The target was a putative pre-16S rRNA nuclease from Candidatus Marinimicrobia: MDGRILAIDPGGRRVGLALTDPLRIIASPFKTLLINNEDDALKQILQVIVDQEVVEIVVGLPINNRREDSAQTTRVRAFIEKLKSVVTQPVHIIDESYSSVEAERMLHAMGKKVGDDKGALDRLAATVILEQFLAESRR

The starting binder was a 113-residue nanobody: DVQLVESGGGLVQPGGSLRLSCAASESLASIKAMAWYRQGPGEQRELVAVISSGGRIIYADSVKGRFTISRDNAKNMVYLLMSNLRPEDTAVYYCNRGAANPWGQGTQVTVSS

Modelled complex:
Amino acid sequence: MDGRILAIDPGGRRVGLALTDPLRIIASPFKTLLINNEDDALKQILQVIVDQEVVEIVVGLPINNRREDSAQTTRVRAFIEKLKSVVTQPVHIIDESYSSVEAERMLHAMGKKVGDDKGALDRLAATVILEQFLAESRR
Amino acid sequence: DVQLVESGGGLVQPGGSLRLSCAASESLASIKAMAWYRQGPGEQRELVAVISSGGRIIYADSVKGRFTISRDNAKNMVYLLMSNLRPEDTAVYYCNRGAANPWGQGTQVTVSS
């Protein structure tokens, strides 16, 4: 199935984005959105979907072993439901807990600090999410 | 799938009003969200407004306060009431289900004195 996939790392004020090429061979960091609220995030994401002709969407969901420990998980689930309510594209969920571990390992290997470019970290996390989705689809 | 047909465009003076209509070939009750987009000459398509089946409405900053999106499920219609029109609003306007192919022919709005 061809067409660009958009991956979303739904942080707080920053939302990291990654895109595939139309043939889904390579996942690349794309953009970090600065948002005021969830409606602003949805508006900007809808614009990206139009501009890039996105046909599928993947969202990272930070899942842990203790659901009551994650107010972030609750906020991300609510965001996913709002996103589904305004798009027709399939919206897939990737367990970000494993992606976050892999992203942290990659950052340590690169020797980078979060404070140097916070937007770059968000884009990298979205790229990891997208790479994991592509790897699962290839199997 | 669902055919969407835009209408109601035309030539209007700055400060004027128009109401655009989007007729759906199938029941709007089964459609999660409907949106209006516009495309000016040589420009990319720009989101104008979204209305979901649950009543959530989102406007682009450029039209907030001037445009009103609404839906009439009984008539299978989505509307865009445009007020206080400016030359910058000149574009072909399209309705769509979440920014996805296929796109209709659109309806031309021209704001000129």

The site comprised helical target residues between Asp39 and Asp51, a second helical stretch at Lys84–Val86, and the adjoining Val87–Gln89 loop. The nanobody met it with its framework and all three complementarity-determining regions (CDRs). Numbering is sequential along each chain and follows no antibody scheme. All structures and binding effects were computed and would need confirming by experiment. Each step mutated the incumbent, the best design up to that point.

## Step 1: G98E

Binder Gly98, in CDR3, made a backbone hydrogen bond to target Gln89. Given G98E, predicted binding dropped sharply. No reliable pose emerged. Glycine permits unusual backbone angles, and the loop as it stood may have accommodated glutamate poorly.

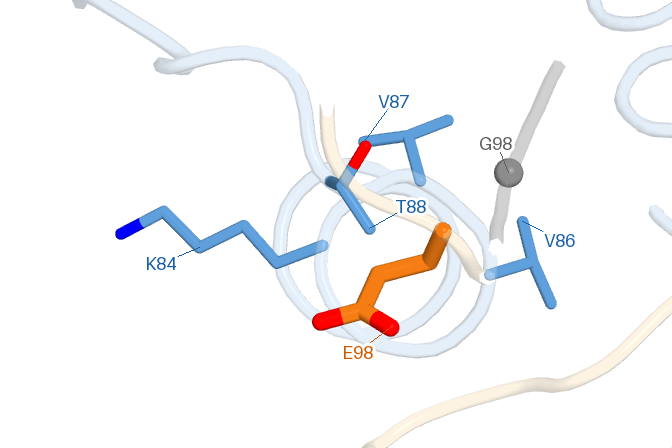
G98E overlaid on the earlier pose, with the old residue gray, the new one orange, and target Lys84, Val86, Val87 and Thr88 blue. Throughout, dashed lines are the polar contacts of just the one model drawn; only those that persist from model to model count as bonds in the text.

## Step 2: I58V

Binder Ile58, in CDR2, rested against target Leu42 and Lys43. With I58V, the binder was predicted to rank far below the incumbent. Its placement was uncertain, but valine is one carbon shorter and may have covered less of this helix.

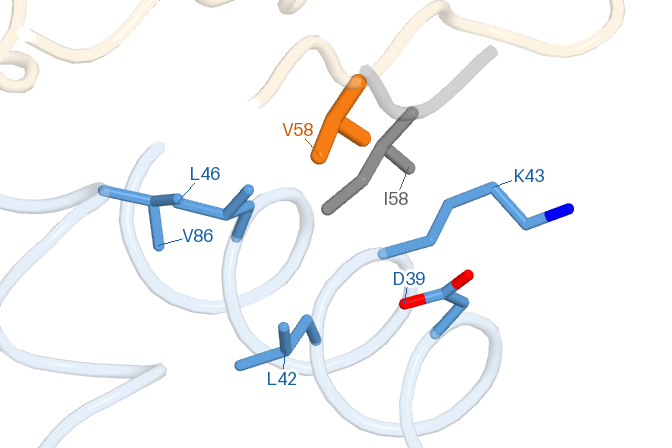
I58V beside target Asp39, Leu42, Lys43, Leu46 and Val86.

## Step 3: I58V and A99G

I58V shortened the side chain facing target Leu42 and Lys43, while A99G removed the CDR3 methyl group touching target Val50. Next to the incumbent, this variant was modelled to bind far worse. No dependable pose was found, and because I58V alone had fared similarly, the contribution of A99G remained unclear.

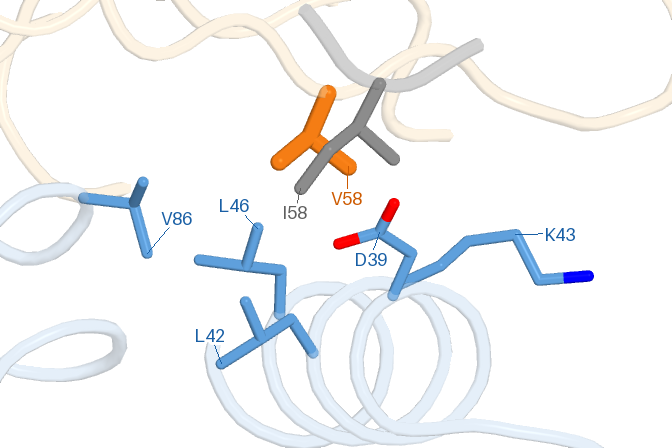
I58V with target Asp39, Leu42, Lys43, Leu46 and Val86.

## Step 4: R56N and I58K

Binder Arg56, in CDR2, formed a salt bridge with target Asp39 but lay against the like-charged target Lys82; binder Ile58 touched target Leu42 and Lys43. Carrying R56N and I58K, the nanobody was expected to be a much weaker binder. Its pose was unresolved. The new lysine may have repelled target Lys43, although neither mutation was isolated.

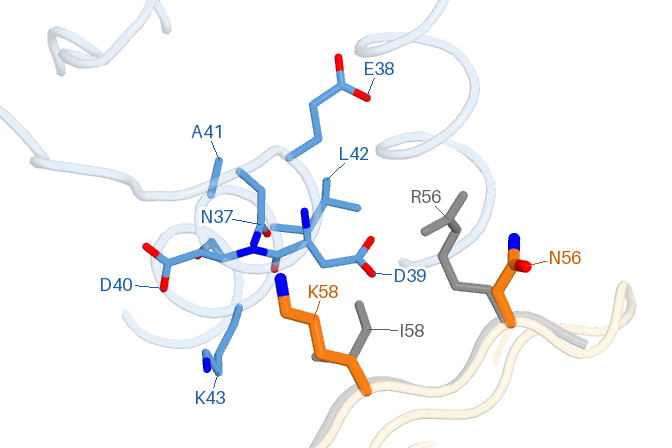
R56N and I58K overlaid on the earlier pose, beside target Asn37 through Lys43.

## Step 5: R56L

R56L replaced the same arginine, which lay between target Asp39 and Lys82. Predicted binding rose, and the variant became the incumbent. Leucine only grazed target Asp39, Leu42, Ser85 and Val86, while binder Lys32 gained a hydrogen bond to the backbone of target Lys84. A medium-sized nonpolar residue may have suited this position, relieving repulsion enough to offset the lost salt bridge.

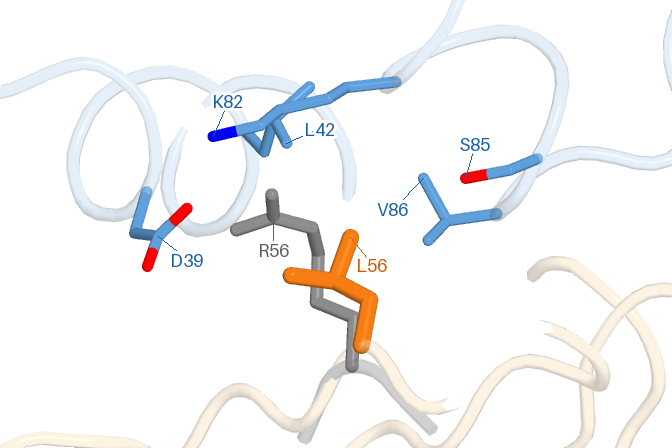
R56L among target Asp39, Leu42, Lys82, Ser85 and Val86.

## Step 6: S52R and R97G

In the new incumbent, CDR2 Ser52 lightly touched target Ser85, and CDR3 Arg97 brushed target Thr88. With S52R and R97G, the computed ranking fell far below the incumbent's. The variant could not be placed reliably. Added bulk and charge near target Ser85, or a looser CDR3, may have been responsible.

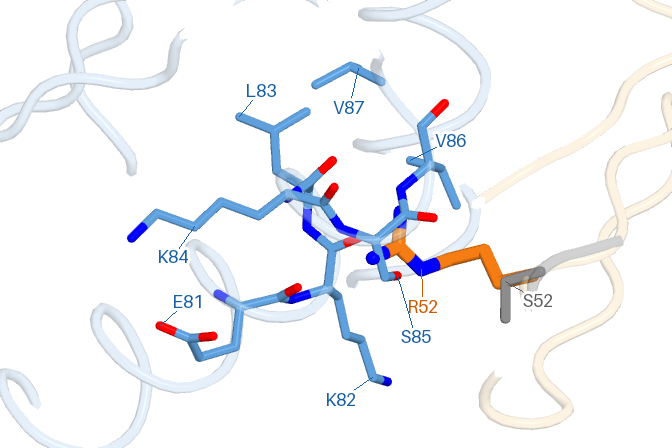
S52R overlaid on the earlier pose, beside target Glu81 through Val87.

## Step 7: Y59W and R97I

Binder Tyr59, in CDR2, made marginal contact with target Lys43, as binder Arg97 did with target Thr88. Next to the incumbent, the Y59W and R97I variant was predicted to bind much worse. Both new residues kept the same faint contacts, which left the loss unexplained.

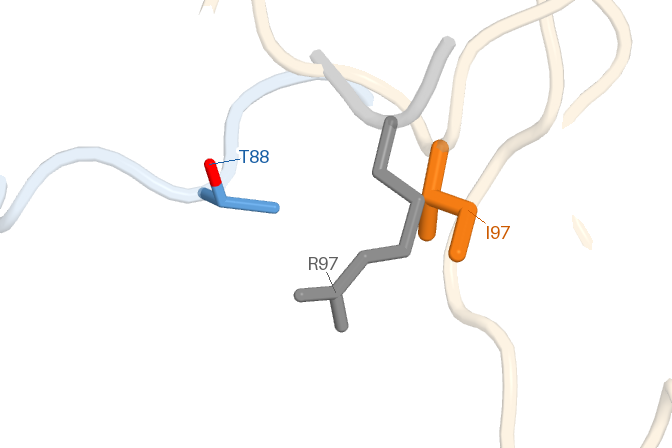
R97I beside target Thr88.

## Step 8: G98E

G98E was applied to the Leu56 incumbent, whose Gly98 backbone still bonded to target Gln89. Carrying it, the nanobody was expected to be a far weaker binder. Again no trustworthy pose emerged, suggesting that R56L had not helped CDR3 accept glutamate.

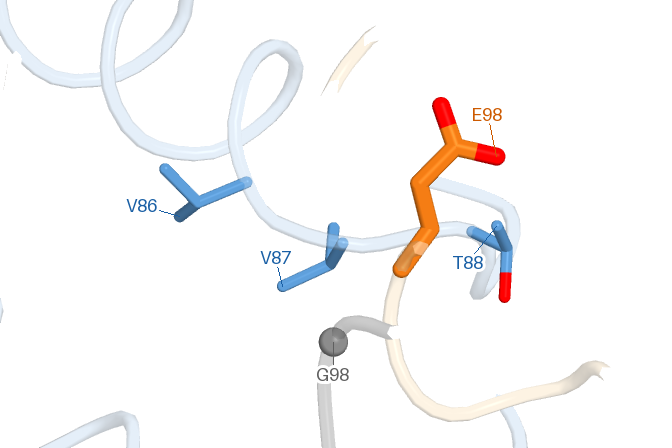
G98E beside target Val86, Val87 and Thr88.

## Step 9: K32R and L56Q

Binder Lys32, in CDR1, bonded to the backbone of target Lys84, and binder Leu56 skimmed both helical stretches. Given K32R and L56Q, modelled binding dropped steeply. The arginine hydrogen-bonded to the backbones of target Lys84 and Val87 and lay against target Ser85, while the glutamine bonded to target Asp39. These added bonds did not explain the outcome, though stripping water from polar groups may have cost more than they returned.

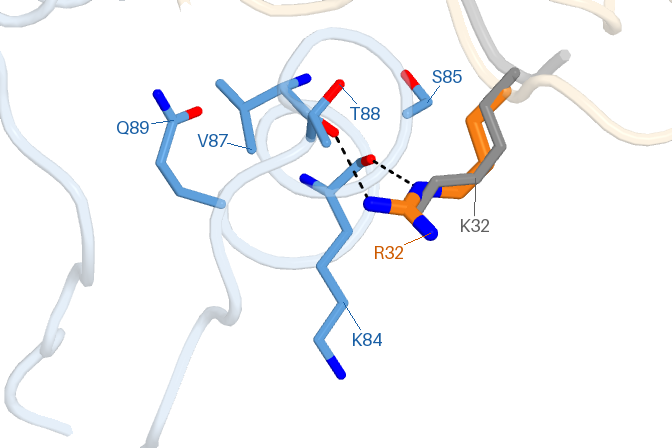
K32R with target Lys84, Ser85, Val87, Thr88 and Gln89.

## Step 10: I58V

Binder Ile58 still contacted target Leu42 and Lys43 in the Leu56 incumbent. With I58V, the binder was predicted to rank below that design. Valine kept target Lys43 but lost Leu42, while binder Ser52 and Ala99 gained contacts with target Ser85 and Ile49, respectively. The lost hydrophobic packing probably outweighed those gains.

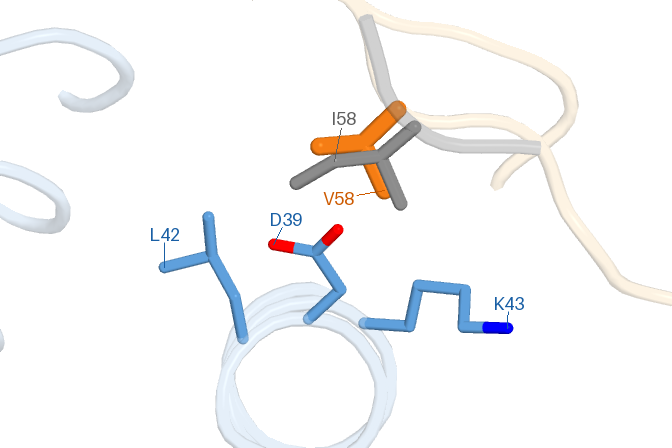
I58V beside target Asp39, Leu42 and Lys43.

## Step 11: L56F and I58V

L56F enlarged the lightly engaged binder Leu56, and I58V trimmed the residue covering target Leu42 and Lys43. Next to the incumbent, this variant was computed to bind worse. Phenylalanine lay against target Asp39, Leu42, Lys82 and Val86, but valine retained only target Lys43, and framework Trp103 lost its contact with target Val50. The ring apparently could not make up for these losses.

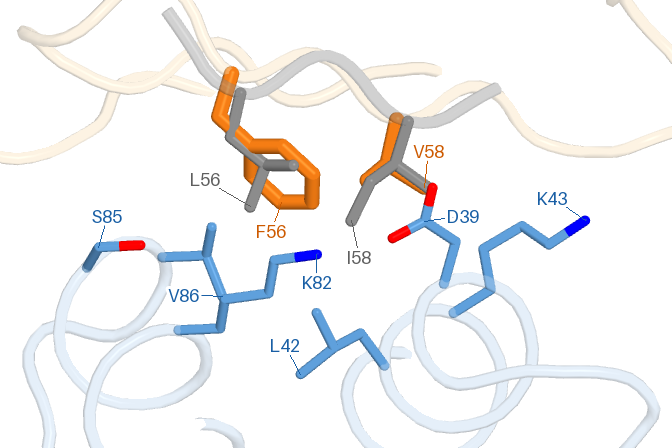
L56F and I58V among target Asp39, Leu42, Lys43, Lys82, Ser85 and Val86.

## Step 12: A99F and A100H

In CDR3, Ala99 sat against target Val50, and Ala100 scarcely reached target Thr88 and Gln89. Carrying A99F and A100H, the nanobody was expected to bind far more weakly. Phenylalanine contacted target Leu46 and Val87 and bonded through its backbone to target Gln89; histidine touched and hydrogen-bonded to target Thr88. Neither binder position 99 nor Trp103 now covered target Val50, suggesting that the added bulk had shifted the loop unfavorably.

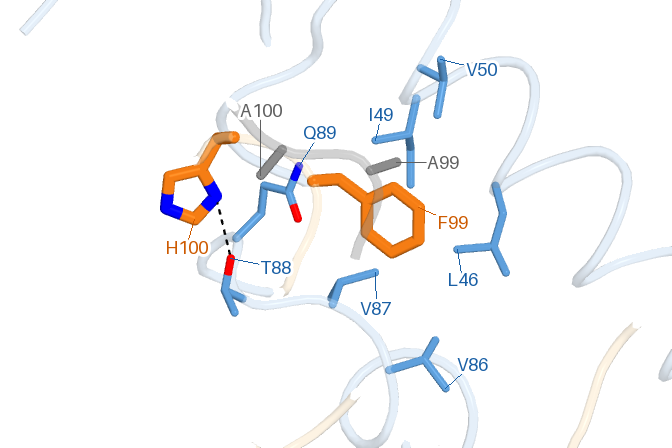
A99F and A100H with target Leu46, Ile49, Val50 and Val86 through Gln89.

## Step 13: A33S and A99M

Binder Ala33, in CDR1, touched target Val86, and binder Ala99 touched target Val50. Given A33S and A99M, predicted binding dropped. Serine stayed against target Val86 and added a hydrogen bond to its backbone, whereas methionine left target Val50 for Thr88. Either a hydroxyl beside a nonpolar surface or the longer CDR3 side chain could have been costly.

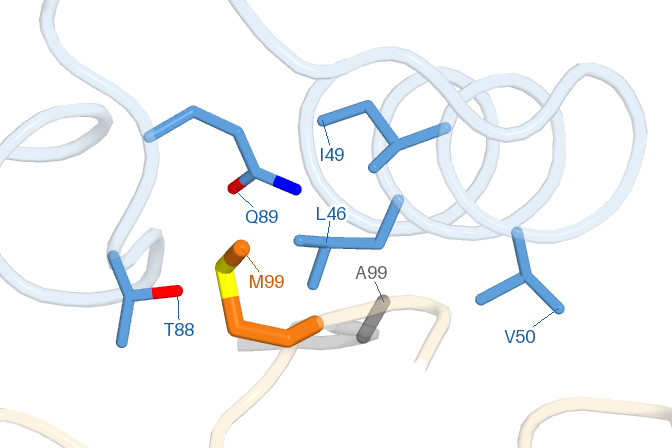
A99M with target Leu46, Ile49, Val50, Thr88 and Gln89.

## Step 14: A99P

A99P placed proline at the CDR3 position facing target Val50. With it, the binder was modelled to rank far below the incumbent. Proline met target Ile49 instead, binder Gly98 lost its bond to target Gln89, and binder Trp103 left target Val50. Constraining the backbone here probably distorted the surrounding loop.

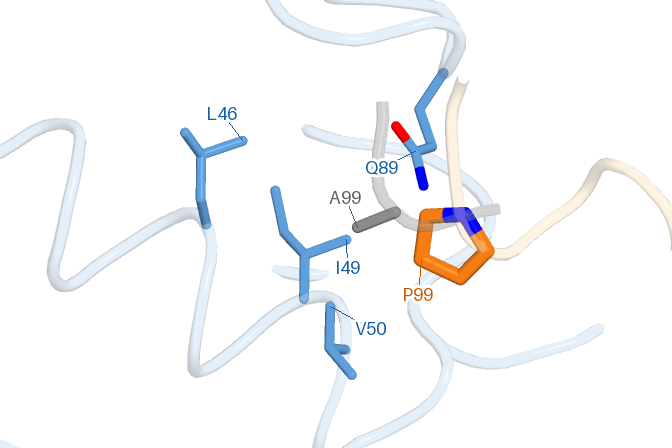
A99P beside target Leu46, Ile49, Val50 and Gln89.

## Step 15: G98E and N101P

In CDR3, Gly98 bonded through its backbone to target Gln89, while Asn101 had no persistent target contact. Next to the incumbent, the G98E and N101P variant was predicted to bind better, and both mutations were kept.

Glutamate packed against target Val87 and Thr88 and hydrogen-bonded to the latter, including backbone to backbone. Binder Ala99 gave up target Val50 and took over the backbone bond to target Gln89. In CDR2, Ile58 gained contact with target Asp39, and the Tyr59 backbone bonded to target Lys43. Proline itself made no lasting contact. Because G98E alone had fared very poorly on the same incumbent, proline probably helped by shaping the loop, although N101P was never tested alone.

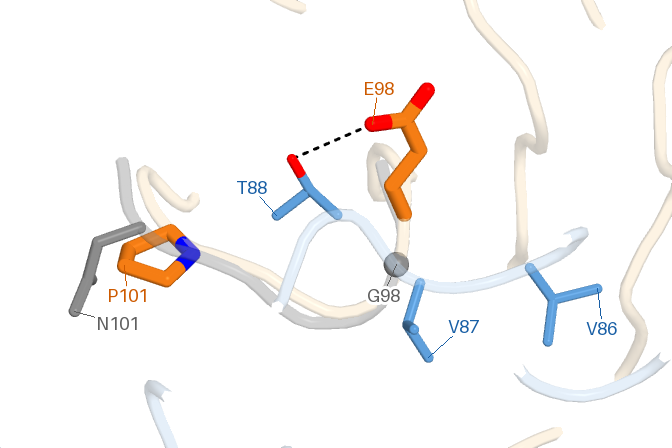
G98E and N101P with target Val86, Val87 and Thr88.

## The resulting design

The best design carried R56L, G98E and N101P: DVQLVESGGGLVQPGGSLRLSCAASESLASIKAMAWYRQGPGEQRELVAVISSGGLIIYADSVKGRFTISRDNAKNMVYLLMSNLRPEDTAVYYCNREAAPPWGQGTQVTVSS

It was predicted to bind far better than the starting nanobody, and its interface was modelled with confidence.

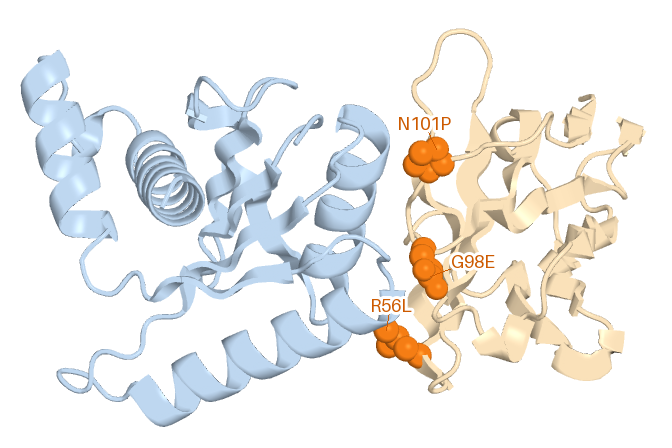
The whole final complex, with the target pale blue, the binder pale orange, and the R56L, G98E and N101P side chains as orange spheres.

## What the predictions favored

The favored interface rested on nonpolar packing. Binder Ile58 and Leu47 together covered target Leu42, Lys43 and Leu46; the aromatic binder Tyr37 and Trp103 met target Val50; and the small binder Ala33 and Val50 met target Val86. Polar support came from binder Asp61 pairing with target Lys43, binder Lys32 reaching the backbones of target Lys84 and Val87, and the backbones of binder Arg45 and Leu47 bonding to target Gln47.

In CDR2, the predictions favored isoleucine over valine at position 58 and leucine over arginine at 56, near target Lys82. In CDR3, they favored a small alanine at 99 and accepted glutamate at 98 only alongside proline at 101. They disfavored proline at 99, as well as the combinations that enlarged that residue or replaced Arg97. Extra hydrogen bonds or bulk did not by themselves ensure better predicted binding, and every variant seen to part binder Trp103 from target Val50 ranked lower.